The target is a transcriptional regulator from Mesorhizobium, possibly a single domain of it, with the sequence: MATDIGSDVKPDKISLRPVIGLTEGLSKGDLEQITIEAIRTHRRLRDAADTRCEEWRQTLSTEALDTVGPARIAYVVAMIEMHAQQAALSTLLDLLGHVPSVPAD

The starting binder is a nanobody, numbered sequentially along its chain: QVQLVETGGGLVQPGGSLKLSCAASGSIELYDAVGWYRQAPGKQRELVATMLFGRPMISEDSVKGRFTISRDNAKNTVYLQMNSLKPEDTAVYYCNAERDINSGEGYWGQGTQVTVSS

Backbone model:
């Protein structure tokens, strides 16, 4: 049954072959640097999505239907960007084999 | 700040199953890691499994293949499905959420007791 629960259609289960290929042969230290930057990027995208979510929530509190949808669209775009980048981060973490320490900015 | 409430613990026979739930008061997608630790009597608290940057990660070799972590973002809930339970799995299981895993700051639930005994 095509709708059975399984591993072959989950986005985080899809191996990102271009990421694997691009990182092949890098030292652990170089891979760690790339992964640290990906964690920082993820946090920025997460925080942006959180901000868009709060802005959208405020439009709902006026009891208006969001028929125009600019706040909702902004939230959806931010979430798409976060999830797409998160898939790359997940691949990098699998390749690295541990979670690196991320220095505070 | 997020509040975390664990449910689903209890007494079960060896070989049995339990499903733990951690309900969060806010969005769990905003945290680097939301997952499960356990602490057996006289032992240090240890990481069991976590949703790390949205990806399931099983930390303890002794539970790989038996435990599965998942989440439901719409319900702000993280689950730990525990199968083939053994007496050594007996512990208090705690939910933890860390926004930035390197910060040392995290939020803890009160814990739920899991007891595996004949």

All structures and effects on binding described here are computed, and none is measured.

The first round makes the swap Arg55Leu in the binder's CDR2, where the arginine rests against the target's Ser90 and forms a salt bridge with its Asp94. Predicted affinity is essentially unchanged, and the starting sequence remains the working design. The nanobody shifts, bringing Leu55 to the target's Lys13 and the binder's Glu29 to the target's Met79, while the binder's Asp100 stops packing against the target's Arg43. The new contacts may offset the lost ones.

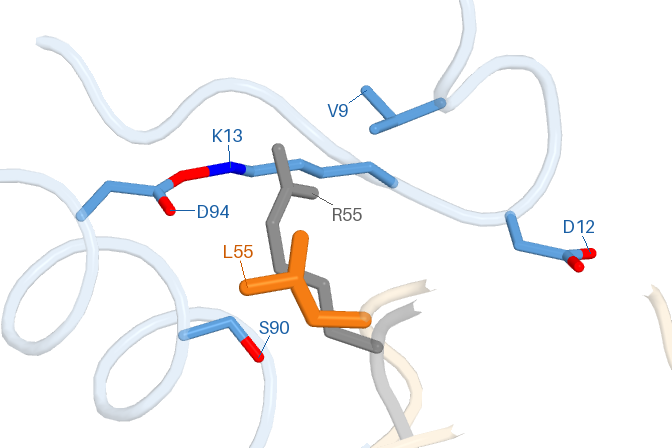
Arg55Leu, with the old side chain in gray, the new one in orange and target residues, including Lys13, Ser90 and Asp94, in blue. Dashes in these pictures mark polar contacts in a single prediction; the discussion ignores those that don't recur across predictions.

Round two tries Arg99Pro in CDR3. The arginine pairs with the target's Asp47 and, despite their like charges, lies against the target's Arg46, with which it shares a backbone hydrogen bond. The swap is predicted to destabilize the complex and is dropped. No reliable pose emerges, so the cause is uncertain, but proline removes the positive charge and may also distort the loop.

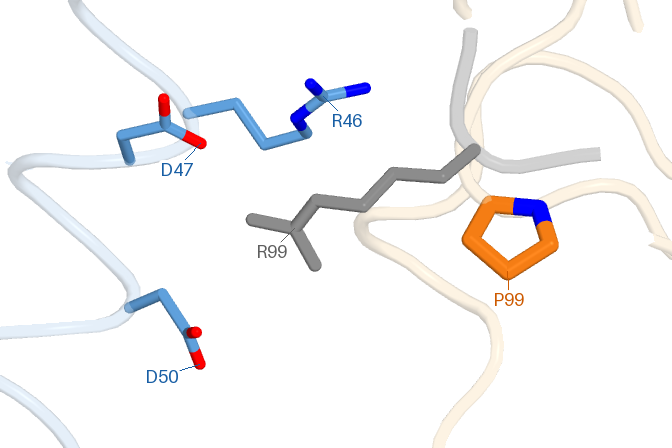
Arg99Pro beside the target's Arg46, Asp47 and Asp50.

Phe53Ser, in round three, replaces a CDR2 ring that sits among the target's Ile39, His42, Leu89 and Leu93, at a position with a backbone hydrogen bond to its Gln86. The variant is expected to be a weaker binder, and Phe53 stays. Only the hydrogen bond survives; serine is probably too small and polar to cover this largely hydrophobic patch.

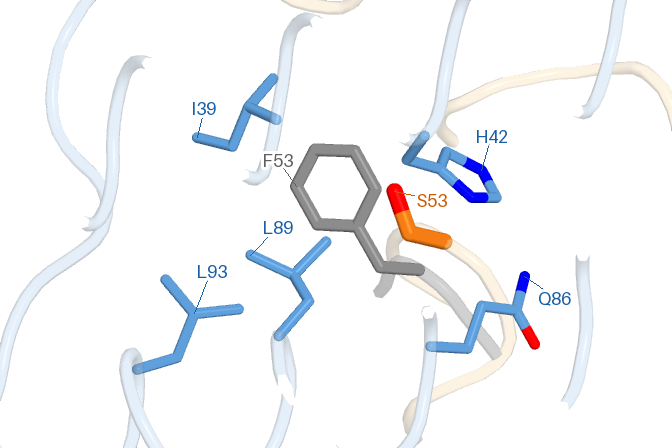
Phe53Ser among the target's Ile39, His42, Gln86, Leu89 and Leu93.

Round four returns to the arginine that contacts the target's Ser90 and Asp94, with Arg55Gln. The score hardly distinguishes the variant from the working design, which is retained. In a shifted pose, glutamine still touches Ser90 but cannot form the salt bridge. As with leucine, that bridge appears dispensable, perhaps because water competes well for the charged groups.

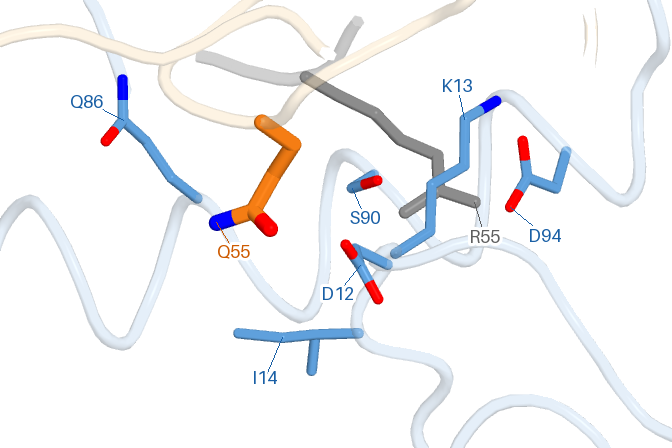
Arg55Gln with nearby target residues, including Lys13, Gln86, Ser90 and Asp94.

Round five combines Leu30Gln and Phe53Gln. Leu30, in CDR1, leans on the target's Arg46 and Asp50, while Phe53 covers the patch around the target's Leu89 and Leu93. Predicted affinity is far lower, and neither swap is kept. The nanobody can no longer be placed with confidence. Making both hydrophobic side chains polar plausibly removes its anchorage, although their shares of the loss cannot be separated.

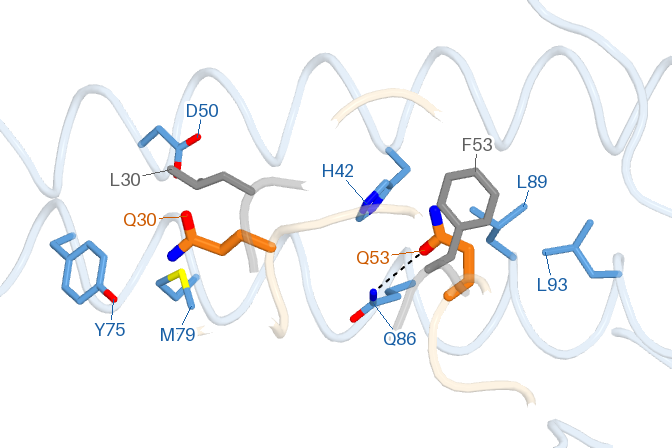
Leu30Gln and Phe53Gln with target residues including His42, Asp50, Met79, Leu89 and Leu93.

In round six, Phe53Val alters the same ring, and Asn102Asp alters a CDR3 residue that hydrogen-bonds to the backbone of the target's Val102. The pair leaves predicted stability about where it was and is not adopted. Valine touches the target's Gln86, Leu89 and Leu93 but not Ile39 or His42, while aspartate keeps the hydrogen bond and adds a salt bridge to the target's Arg43. As the pose shifts, the binder's Glu29 meets the target's Met79, and the binder's Asp32 hydrogen-bonds to the target's His42. Valine may preserve enough nonpolar contact for these gains to make up the difference.

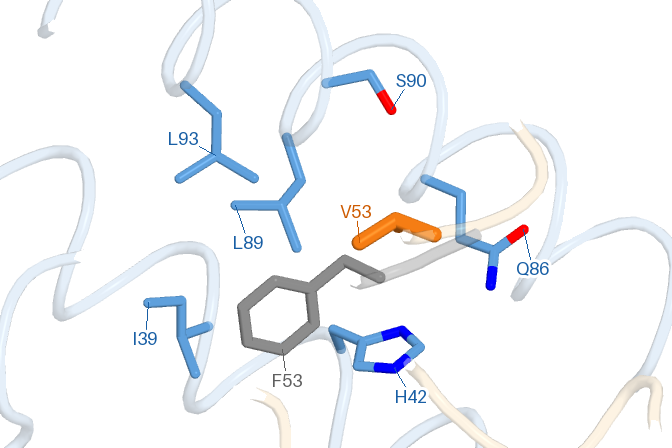
Phe53Val facing target residues including Ile39, His42, Gln86, Leu89 and Leu93.

Round seven applies Leu30Asn to the leucine lying against the target's Arg46 and Asp50. The result is inferior by the score and is set aside. Asparagine keeps the contact with Arg46 but loses Asp50, suggesting that a small polar amide covers this helix surface less well.

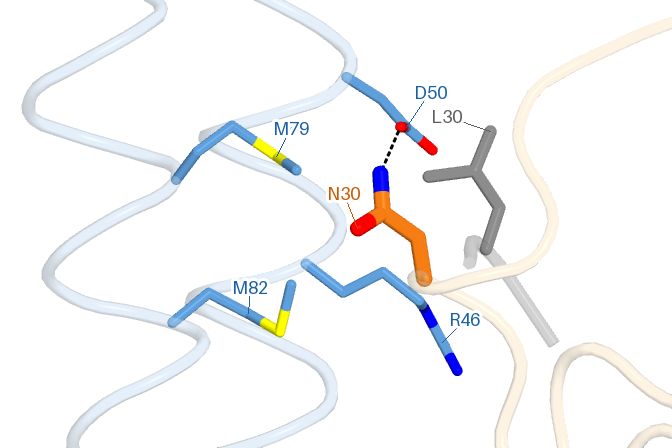
Leu30Asn near the target's Arg46, Asp50, Met79 and Met82.

Glu29Thr, in round eight, changes a CDR1 residue that only grazes the target's Arg46, Met79, Met82 and His83. Predicted affinity holds level, and the working design keeps its glutamate. The pose moves, yet threonine still just brushes Met79, Met82 and His83, as might be expected at the rim of an interface.

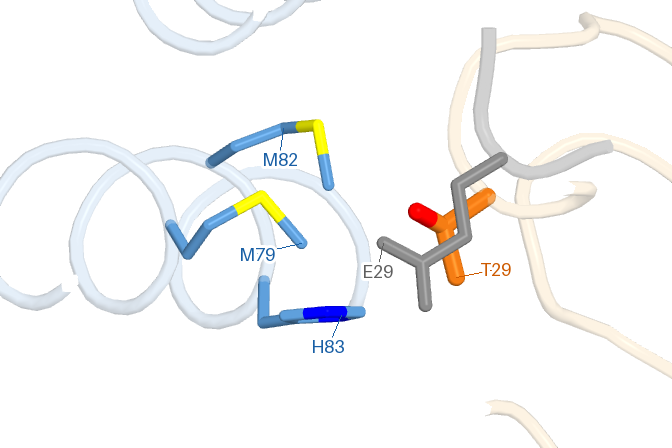
Glu29Thr beside the target's Met79, Met82 and His83.

Round nine pairs Glu29Gly, at that same position, with Tyr31Asn, whose tyrosine makes only glancing contact with the target's Arg46. The variant is expected to bind about equally well and is not carried forward. Neither new residue holds a steady contact, and the nanobody resettles. Its Leu30 leaves the target's Arg46 and Asp50, and its Asp32 loses the bridge to the target's Arg43. In apparent compensation, the binder's Leu47, Phe53 and Met57 gain packing against the target's Val99, Gln86 and Leu93, respectively.

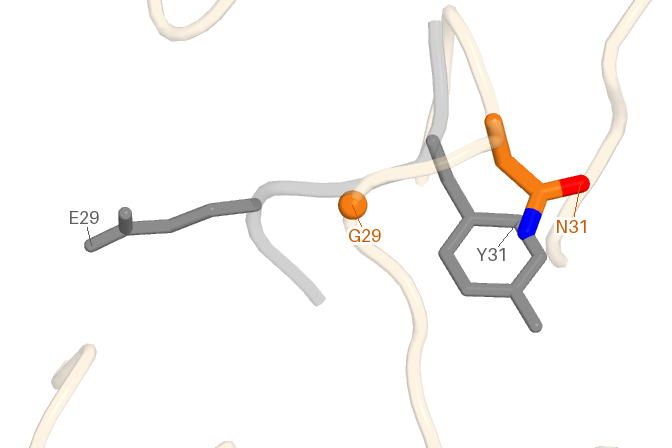
Glu29Gly and Tyr31Asn, with the old binder overlaid on the new pose and no target residue near enough to draw.

Round ten tries Leu30Phe, again replacing the leucine that touches the target's Arg46 and Asp50. The swap is predicted to stabilize the complex and enters the working design. Phenylalanine keeps those contacts and extends to the target's Ala49, Cys53 and Met79. Its broad, flat ring probably fills a nonpolar surface between helices that leucine only partly covers.

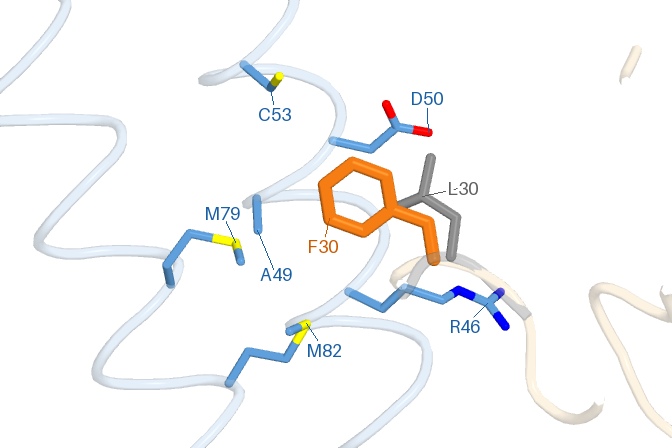
Leu30Phe with the target's Arg46, Ala49, Asp50, Cys53, Met79 and Met82.

In round eleven, Phe30Gln exchanges that ring, which spans the target from Arg46 across to Met79, for an amide. The variant is expected to be a much weaker binder, so Phe30 remains. Glutamine touches the target's Arg46 and Asp50, with a backbone hydrogen bond to the former, but abandons Ala49, Cys53 and Met79; the binder's Arg99 also stops packing against Arg46. Fresh contacts from the binder's Arg55 to the target's Leu93, and from the binder's Asn102 to the target's Ser101 and Val102, apparently cannot replace the buried nonpolar surface.

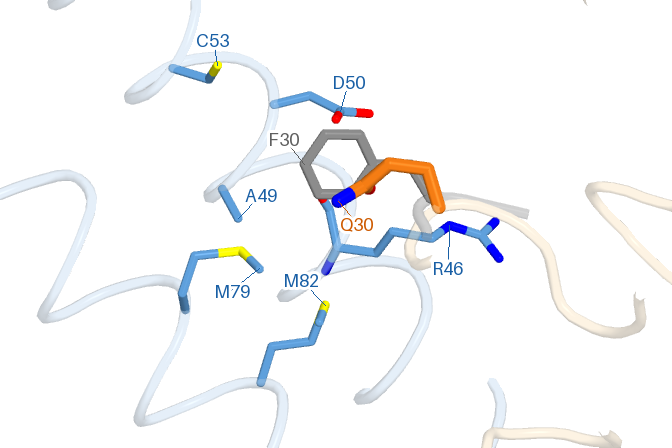
Phe30Gln opposite target residues including Arg46, Ala49, Asp50, Cys53 and Met79.

Round twelve makes Arg99Lys. In the current working design, this arginine lies along the target's Arg46 and forms salt bridges with its Asp47 and Asp50. Predicted affinity is lower, and the swap is rejected. Lysine retains the packing and backbone hydrogen bond with Arg46 but engages neither aspartate. Positive charge alone thus seems insufficient, and the reach and branched shape of the guanidinium group probably matter.

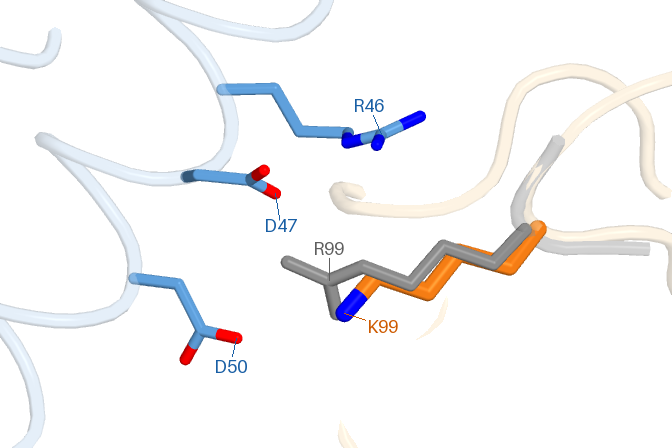
Arg99Lys alongside the target's Arg46, Asp47 and Asp50.

Round thirteen brings together Met57Ile in CDR2 and Ile101Val in CDR3. The methionine has no persistent contact with the target, and the isoleucine merely skims the target's Arg43. The pair is superior by the score, and both swaps join the working design. The new residues are no more engaged than the old, although the binder's Arg55 now reaches the target's Leu93. The contacts do not clearly explain the gain, and neither swap can be credited alone.

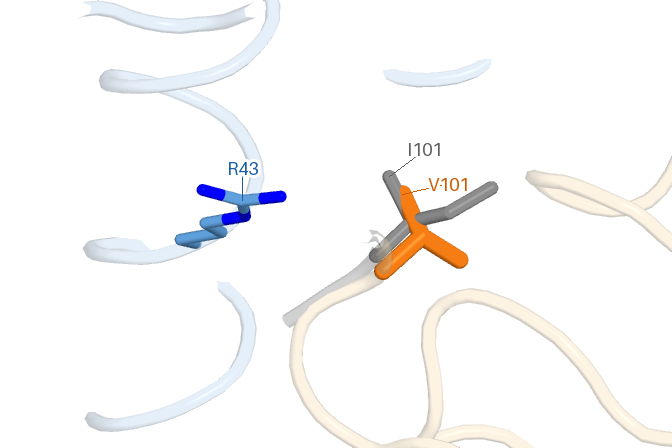
Ile101Val next to the target's Arg43.

Phe30Tyr and Arg55Ala come together in round fourteen. Phe30 covers the target's Arg46, Ala49, Asp50, Cys53 and Met79, while Arg55 meets the target's Ser90, Leu93 and Asp94. The combination is predicted to destabilize the complex greatly and is discarded. Tyrosine, like glutamine, holds only Arg46 and Asp50, and alanine scarcely reaches Ser90. The hydroxyl may be hard to bury at this nonpolar site. Earlier tolerance at position 55 points toward tyrosine as the main cause, but alanine could carry its own cost.

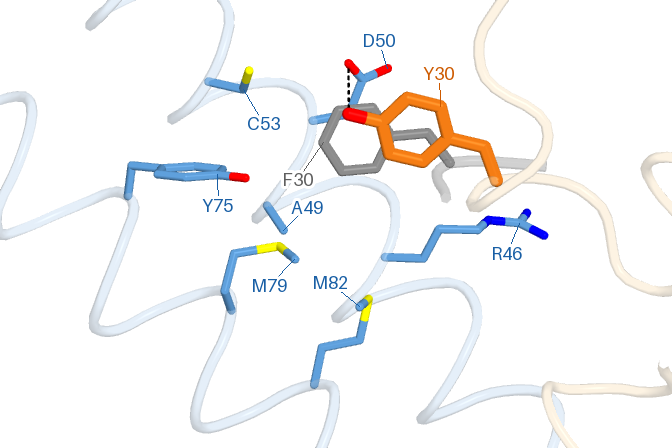
Phe30Tyr with target residues including Arg46, Asp50, Cys53, Tyr75 and Met79.

Round fifteen combines Phe30Arg, at the ring that reaches the target's Ala49, Cys53 and Met79, with Glu98Ala, at a CDR3 residue lacking any lasting target contact. This variant is far inferior by the score, and the working design stands. Arg30 gains a salt bridge to the target's Asp50 and a backbone hydrogen bond with its Arg46, but gives up the nonpolar contacts. Ala98 stays unengaged, and the binder's Asp100 loses its packing against the target's Arg43 and its bridge to Arg46. A new ion pair seems a poor substitute for the ring, though Glu98Ala may also unsettle CDR3.

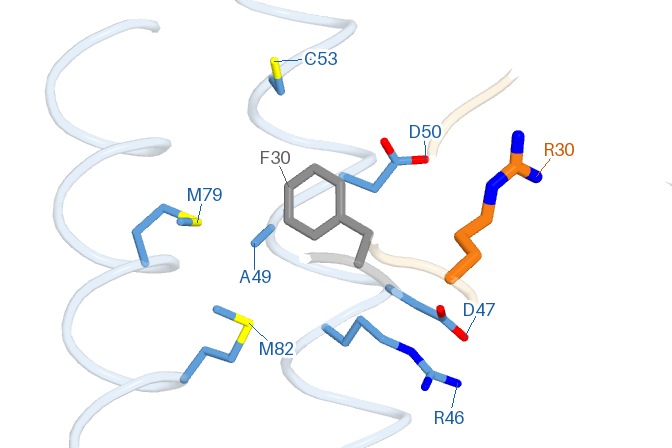
Phe30Arg near target residues including Arg46, Asp47, Asp50, Cys53 and Met79.

Round sixteen tries Asp32Glu in CDR1, where the aspartate forms salt bridges with the target's Arg43 and Arg46. Predicted affinity is higher, and Glu32 is carried forward. Glutamate preserves the bridges and also lies against Arg43, while the binder's Arg55 slips off the target's Leu93. The extra methylene probably allows closer packing without sacrificing charge complementarity.

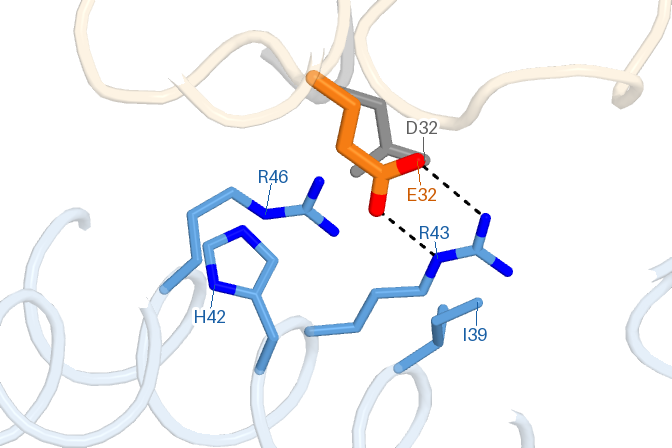
Asp32Glu with the target's Ile39, His42, Arg43 and Arg46.

Round seventeen joins Phe30Leu to Val101Ala. The ring by now touches the target's Met82 as well as its earlier partners, whereas the valine only brushes the target's Arg43 and Val99. A weaker binder is expected, and neither swap is kept. Leucine holds the target's Arg46, Asp50 and Met82 but loses Ala49, Cys53 and Met79, and alanine just grazes Arg43. The binder's Glu29 and Arg55 pick up the target's His83 and Leu93, respectively. Loss of the ring is the likelier cause, in agreement with round ten, although Val101Ala may contribute.

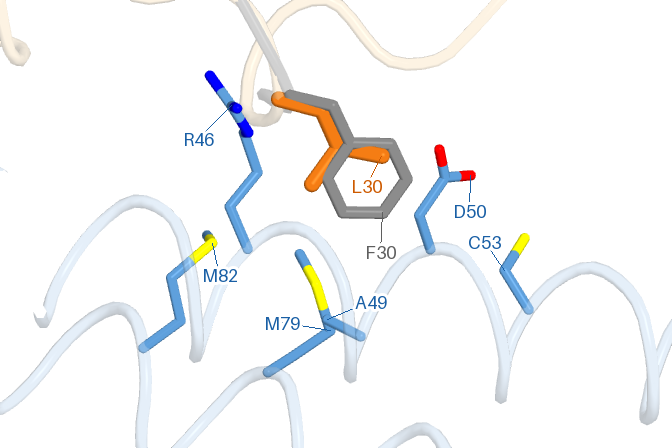
Phe30Leu facing the target's Arg46, Ala49, Asp50, Cys53, Met79 and Met82.

In round eighteen, CDR3 receives Asn102Asp and Gly106Ser. The asparagine now lightly touches the target's Val99 and Pro100, and the glycine has no regular partner on the target. Predicted affinity stays much the same, as does the working design's hold on first place. Asp102 forms a salt bridge with the target's Arg43 and a hydrogen bond to the backbone of its Val102, and the binder's Phe30 gains a backbone hydrogen bond with the target's Arg46. Ser106 remains unengaged. The added polar bonds may do little more than repay the cost of shedding water.

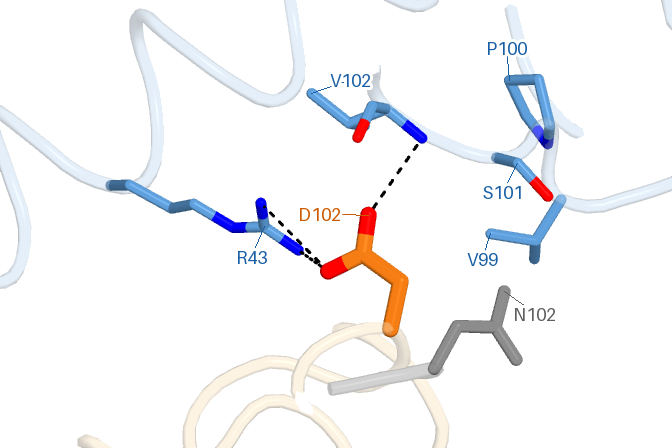
Asn102Asp with the target's Arg43 and its loop from Val99 to Val102.

Round nineteen tests Asn102Asp alone, starting from the same faint contacts with the target's Val99 and Pro100. The variant is on a par with the working design by the score and is not adopted. This time aspartate merely skims the target's Ser101, with no bridge to Arg43, suggesting that contacts from this position are variable and contribute little.

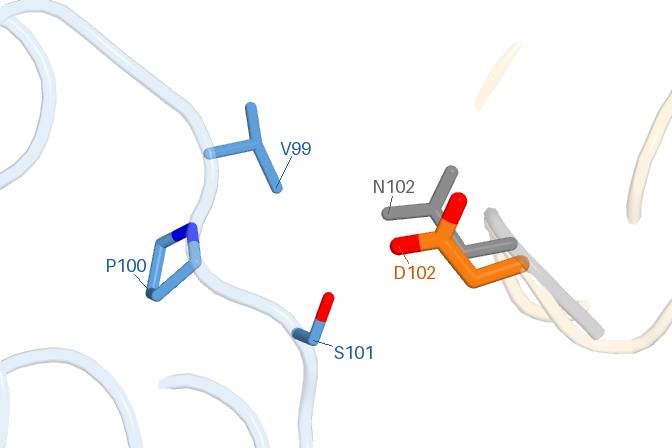
Asn102Asp beside the target's Val99, Pro100 and Ser101.

The best design overall is the one reached in round sixteen, carrying Leu30Phe, Asp32Glu, Met57Ile and Ile101Val. Its predicted affinity is far higher than that of the starting nanobody, and its interface is modelled with confidence.

Its sequence is: QVQLVETGGGLVQPGGSLKLSCAASGSIEFYEAVGWYRQAPGKQRELVATMLFGRPIISEDSVKGRFTISRDNAKNTVYLQMNSLKPEDTAVYYCNAERDVNSGEGYWGQGTQVTVSS

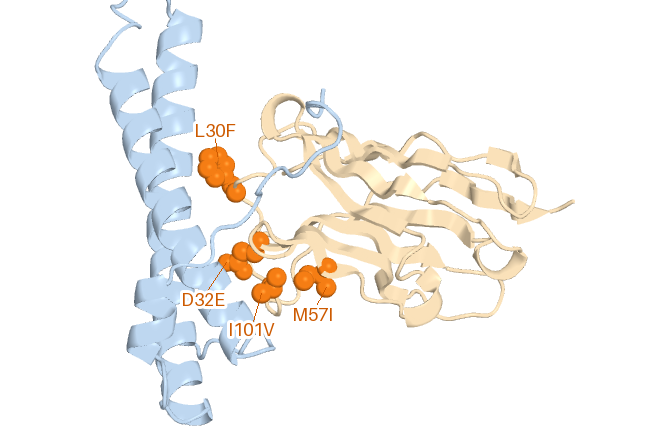
The whole final complex, with the target in pale blue, the binder in pale orange and the side chains that differ from the start as orange spheres.

Against this target, the predictions favor hydrophobic anchors combined with well-fitted charge pairs. At binder position 30 they favor phenylalanine, which reaches beyond the target's Arg46 and Asp50 to Ala49, Cys53, Met79 and Met82. At binder position 53 they favor a nonpolar side chain over the target's Ile39, His42, Leu89 and Leu93; phenylalanine covers this patch, and valine is tolerated in the one combination tried. The target's Arg43 and Arg46 are met by acids at binder positions 32 and 100, with glutamate preferred at 32, while its Asp47 and Asp50 are best served by arginine at binder position 99. The binder's Asp100, like its Leu52 against the target's Val99, is never varied, so its value is inferred from contacts alone. The binder's Ile57 and Val101 are favored as a pair, for reasons that remain unclear.

Binder positions 29, 31, 55, 102 and 106 appear more permissive, and making or breaking a salt bridge at the periphery need not change predicted affinity. The predictions argue against polar or charged residues at the anchors, probably including tyrosine at 30, against shrinking Phe30 to leucine, and against replacing Arg99, even with lysine.